Researcher: What surface does this minibinder cover? The target is a bacterial XRE family transcriptional regulator.

Target sequence: MIRIPSNRTPPHPGEMLLEEFLIPMNLTQRDLADAIHVPYQHINGIVNGRCNITPSTALRLPKFFGMSADFWMNVQVRWDSFYEILDKN

Starting binder: MSEAFREFLKKKGRLPKDGKSPNKVANFEEELSKVDLETMTEEELRELAKKNGLSDMLTNWYVDEYFPQ

A model of the two together, with the target as the first chain:
């Protein structure tokens, strides 16, 4: 269920990935890129807010981390939807 | 926990002895799957997130998903 807008800005997928997964698990961006078979620059771009999570990566991350398959897609959709609504106001 | 993530942690000497995933979100989502979402309150969601060690940011992300204001 998607409920936007919210008074609270959702995190960018890169912030979610870095702050809630990589740092607490002591996993480098290079470790992750190697593990899910994507280029380092793709992970780095996501983490730094320069790139969106692609559908391919959104499906690979939950397989690697052992979590619900739609989590990363929802993080990206929440971010995209927030900005889409904000732009129309 | 995926086999690839398990092997990564094993390589780093960080495989948890209790078998519980270090992915707090995965643990939280398992607990959440046992809750009746029709009757769940925001307070119950926050307490479950705290029990599983979720950060304030993650907790708020889930609260906004289930209880938007």

Modeller: A largely helical patch of phenylalanines and methionines, mixed with charged residues and exposed backbone. Every structure and outcome here is computed, and none has been checked by experiment.

Researcher: How does the binder fare with M1L, Y62P and P68G?

Modeller: Y62 rests on target F71, while M1 and P68 only graze the target. The mutant comes out far behind in the prediction, with no reliable pose. Proline probably disrupts helix 4, though the mutations aren't separated.

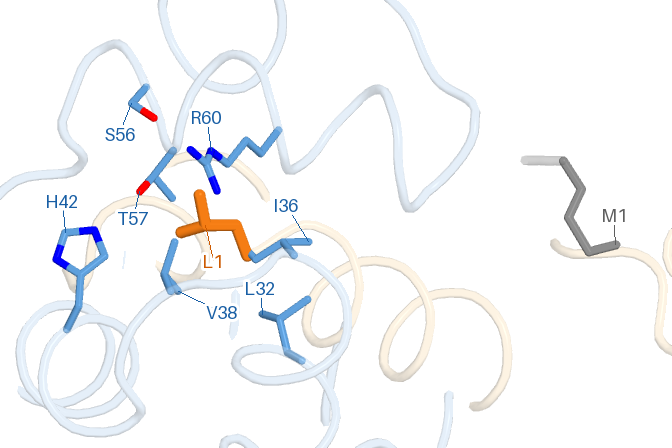
M1L, overlaid on the earlier pose, with target residues including L32, I36 and H42; the old side chain is gray, the new orange and the target blue. These views use one predicted model apiece and draw its polar contacts as dashes; the text goes by what most predictions agree on, which may be fewer bonds.

Researcher: And N23W?

Modeller: This loop asparagine touches target F21 and M25 and hydrogen-bonds to the backbone of target F65. Tryptophan comes out behind. It makes no lasting contact, and binder V25 loses target M67 and F71, suggesting the site suits a compact polar group.

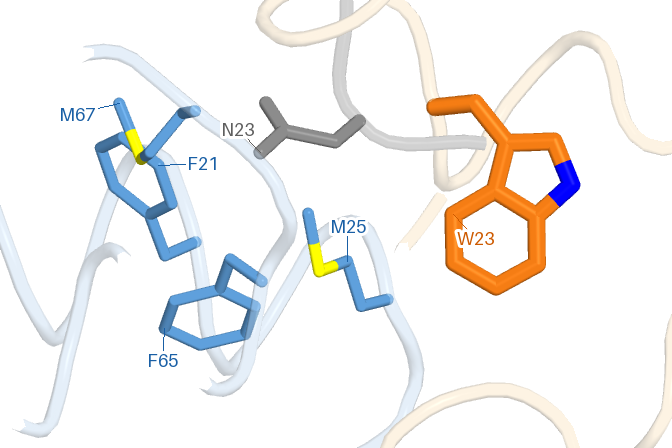
N23W with target F21, M25, F65 and M67.

Researcher: What about reversing a charge in helix 2, with E29R?

Modeller: E29 hydrogen-bonds to both the backbone and side chain of target S68. The prediction puts this mutant behind. Arginine only brushes that serine, probably because it cannot accept hydrogen bonds as a carboxylate does.

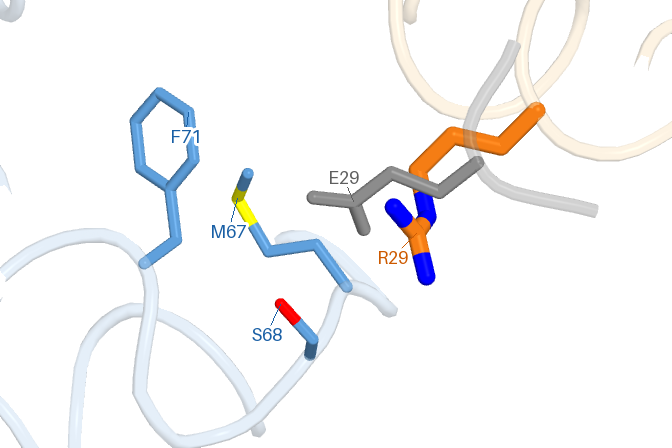
E29R with target M67, S68 and F71.

Researcher: What does L58W do?

Modeller: L58, in helix 4, lies against target M16 and E20. The mutant falls far behind in the prediction. No dependable pose emerges; the large ring probably lacks room.

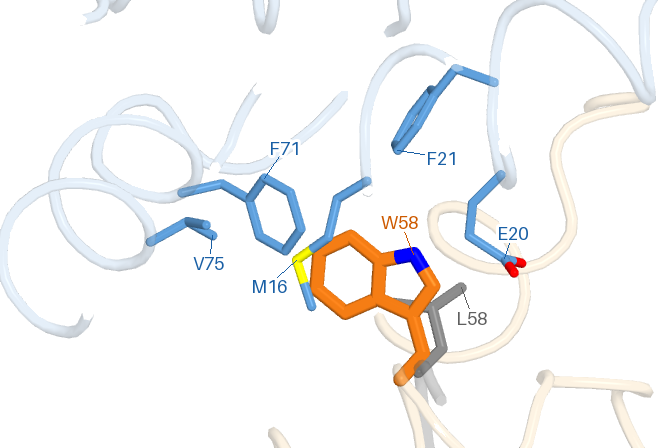
L58W with target M16, E20, F21, F71 and V75.

Researcher: Suppose E29W, W61E and Y66H come together.

Modeller: E29 bonds to target S68, Y66 has no stable partner, and W61 nestles among target P11, M16, F71, N74, V75 and R78. This combination comes out far behind, without a trustworthy pose. Putting a charge in tryptophan's largely nonpolar site is a plausible cause, but the other mutations may contribute.

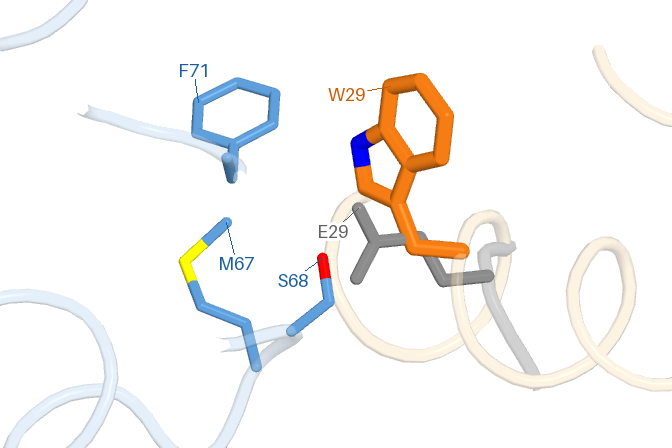
E29W, overlaid on the earlier pose, with target M67, S68 and F71.

Researcher: And A26P, S55G and D64N?

Modeller: A26 skims target G66 and M67, S55 hydrogen-bonds to target E20, and D64 forms a salt bridge with target R8. The mutant ends up behind. G55 bonds to the glutamate through its backbone, but N64 scarcely reaches the arginine, and binder N23 loses its hydrogen bond. Either loss, or proline in helix 2, could be responsible.

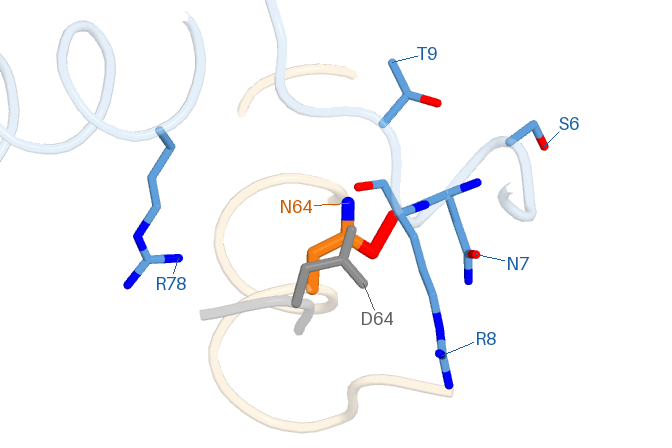
D64N with target N7, R8 and R78.

Researcher: What happens with N60A?

Modeller: N60, in helix 4, leans on target R8. The prediction is about level, so the starting sequence remains the working design. Alanine keeps that contact, suggesting the amide adds little.

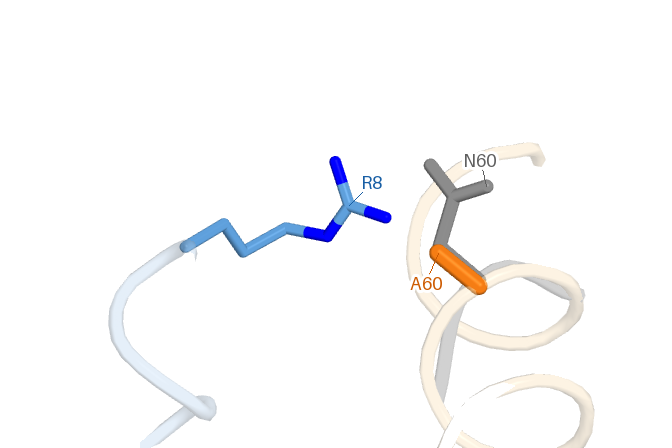
N60A with target R8.

Researcher: How about A4M, L58V and D64N?

Modeller: A4 touches target F64, L58 meets target M16 and E20, and D64 pairs with target R8. This mutant roughly ties and isn't kept. M4 retains its contact, V58 keeps only the glutamate, and N64 now hydrogen-bonds to the arginine, perhaps standing in for the salt bridge.

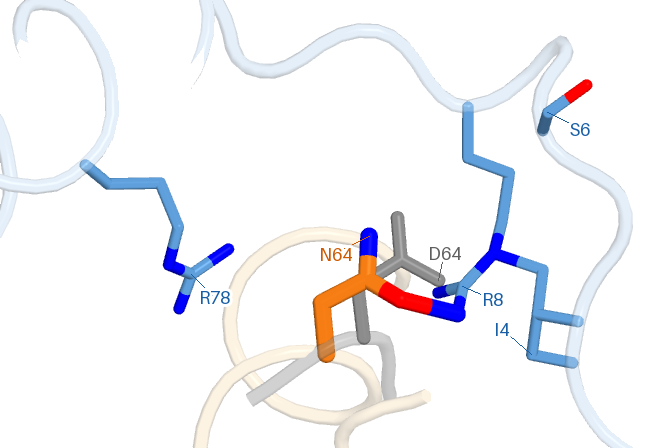
D64N with target I4, S6, R8 and R78.

Researcher: And S55P?

Modeller: The loop serine hydrogen-bonds to target E20. Proline comes out behind in the prediction. It still touches the glutamate, but has neither a hydroxyl nor a backbone NH to donate a bond, which likely explains the setback.

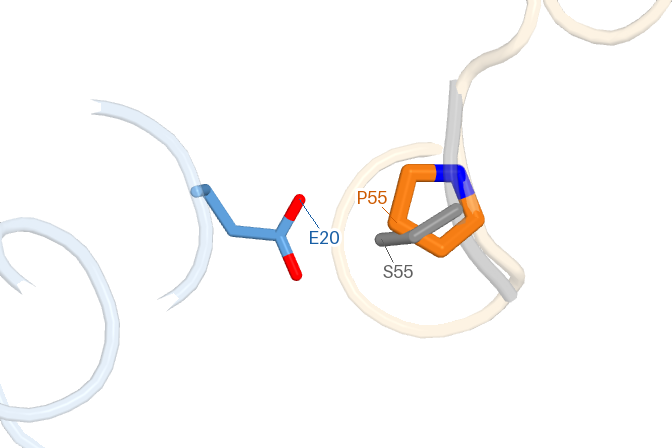
S55P with target E20.

Researcher: What about F5L, in helix 1?

Modeller: F5 sits against target M25, F64 and F65. Leucine comes out ahead in the prediction, and this becomes the working design. It keeps target M25 and F64. The smaller side chain may fit more comfortably, though the contacts alone don't explain the gain.

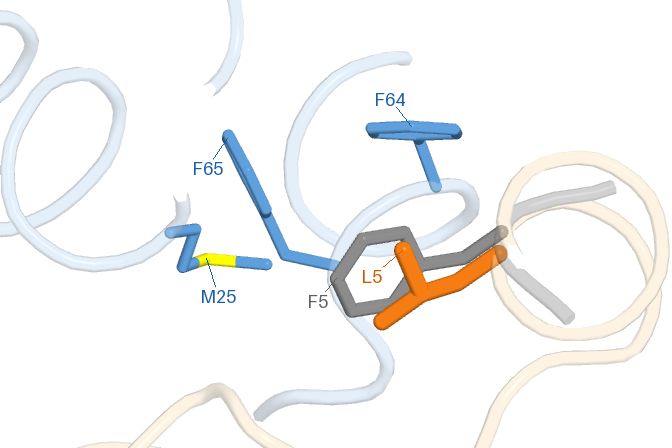
F5L with target M25, F64 and F65.

Researcher: And L5W at that same position?

Modeller: Against leucine, resting on target M25 and F64, tryptophan comes out behind. It adds target F65 and a backbone bond to target F64, but binder S2 and R14 lose hydrogen bonds to the target backbone. Its bulk may displace those neighbours.

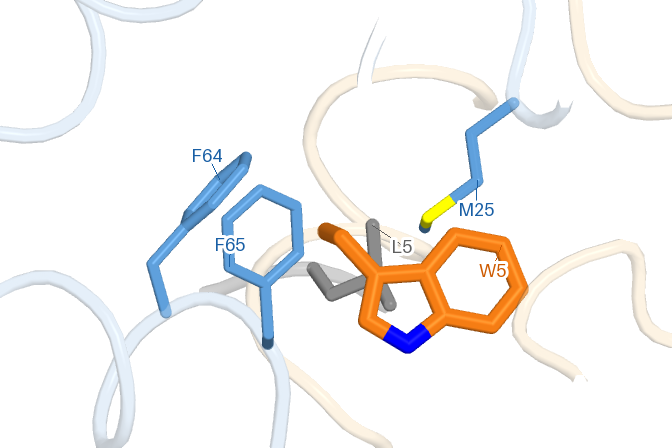
L5W with target M25, F64 and F65.

Researcher: How does D64S do?

Modeller: D64 supplies helix 4's salt bridge to target R8. Serine lands behind the working design. It only grazes target R78, and binder N60 also loses target R8, so holding that arginine appears to matter.

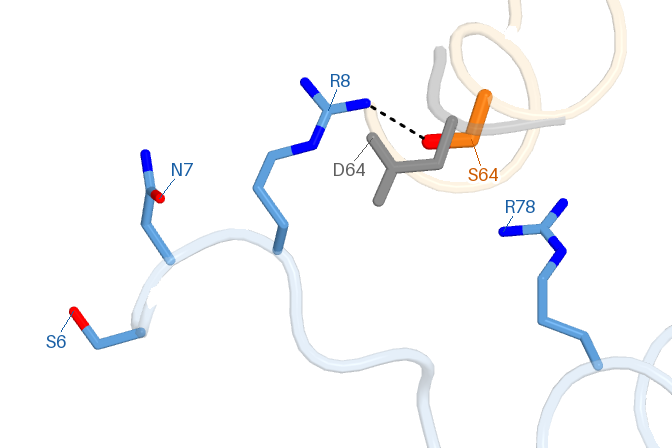
D64S with target S6, N7, R8 and R78.

Researcher: What of R14Q?

Modeller: From a loop, R14 hydrogen-bonds to the backbone of target M25 and N26. The prediction places glutamine behind. It hardly reaches either residue, probably being too short, and binder L5 loses target M25.

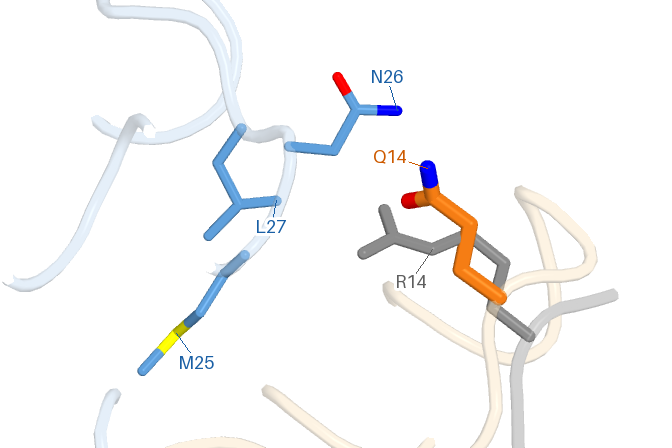
R14Q with target M25, N26 and L27.

Researcher: And R14Q together with K24R and L58A?

Modeller: R14 makes those backbone bonds, K24 in helix 2 just brushes target P24, and L58 contacts target M16 and E20. The mutant comes out ahead, and all three mutations enter the working design. R24 forms a salt bridge with target E20 and rests on target P24, A58 still touches the glutamate, and Q14 remains marginal. Since R14Q alone falls behind, the gain presumably comes from K24R, L58A or both.

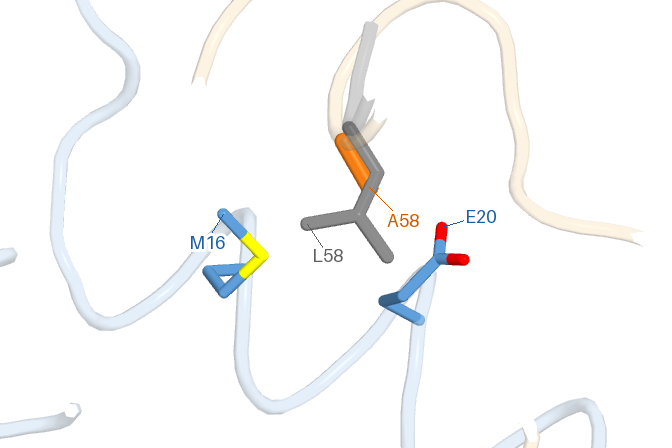
L58A with target M16 and E20.

Researcher: What does T59I change?

Modeller: T59, in helix 4, has no persistent target contact. Isoleucine comes out behind. It finds no partner either, while binder E29 loses its bond to the backbone of target S68 and binder F8 loses target F64. The effect seems indirect, and its cause is unclear.

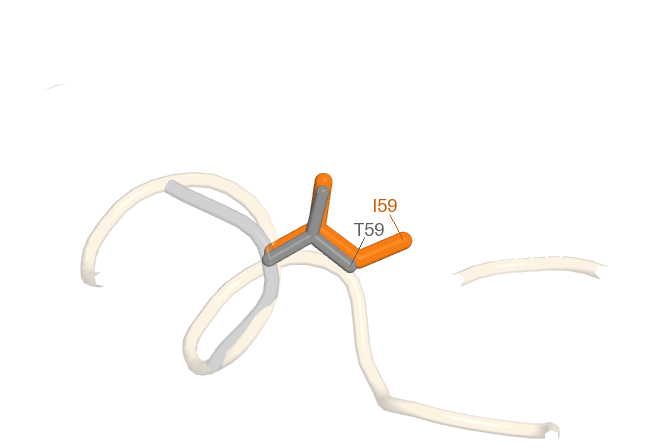
T59I, with no target residue near enough to draw.

Researcher: And F8L, A26M and Q69T?

Modeller: F8, in helix 1, covers target L27, D31, A35 and F64; A26 and Q69 make only glancing contacts. In the prediction, this mutant trails. M26 gains target M67 and T69 gains target S6, but L8 misses target A35, and binder L5 and P22 lose target M25. Those losses may outweigh the gains, though no single mutation can be blamed.

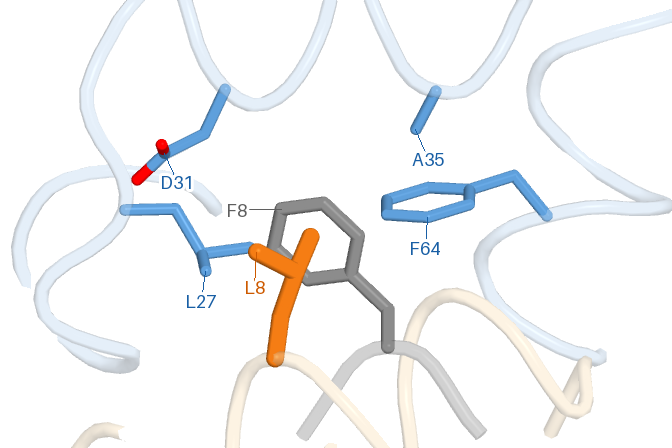
F8L with target L27, D31, A35 and F64.

Researcher: Which design stands best overall?

Modeller: The one carrying F5L, R14Q, K24R and L58A. It comes out far ahead of the start, with a confidently predicted interface.

Its sequence: MSEALREFLKKKGQLPKDGKSPNRVANFEEELSKVDLETMTEEELRELAKKNGLSDMATNWYVDEYFPQ

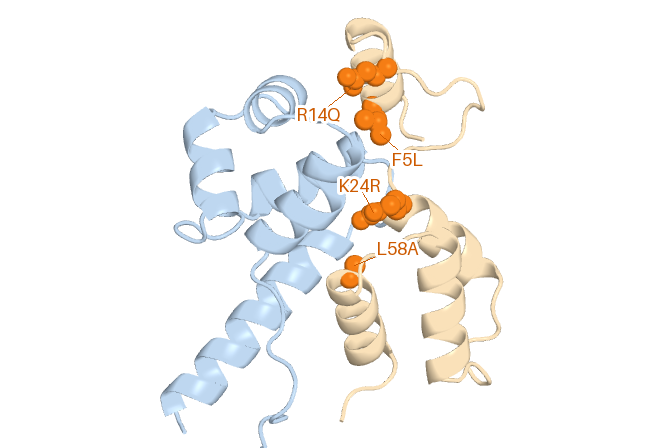
The whole final complex, with the target pale blue, the binder pale orange and side chains changed from the start as orange spheres.

Researcher: So what does this target want from a binder?

Modeller: The predictions favor nonpolar side chains sized to their sites: leucine at binder position 5 against target M25, F64 and F65, with binder F8 alongside, and binder W61 in the patch around target M16 and F71. The case for F8 and W61 rests on contacts and combined mutations.

They also favor matched polar partners: binder N23 for the backbone of target F65, binder E29 for target S68, binder D64 for target R8, and a hydrogen-bond donor at binder position 55 for target E20. Binder R24 reaches that glutamate too, and is favored in combination with a small A58.

They disfavor tryptophan at binder positions 5, 23 and 58, arginine at 29, proline at 55, isoleucine at 59, serine at 64, and probably proline within the helices. Extra contacts are no guarantee of better predicted binding, especially when they cost existing hydrogen bonds.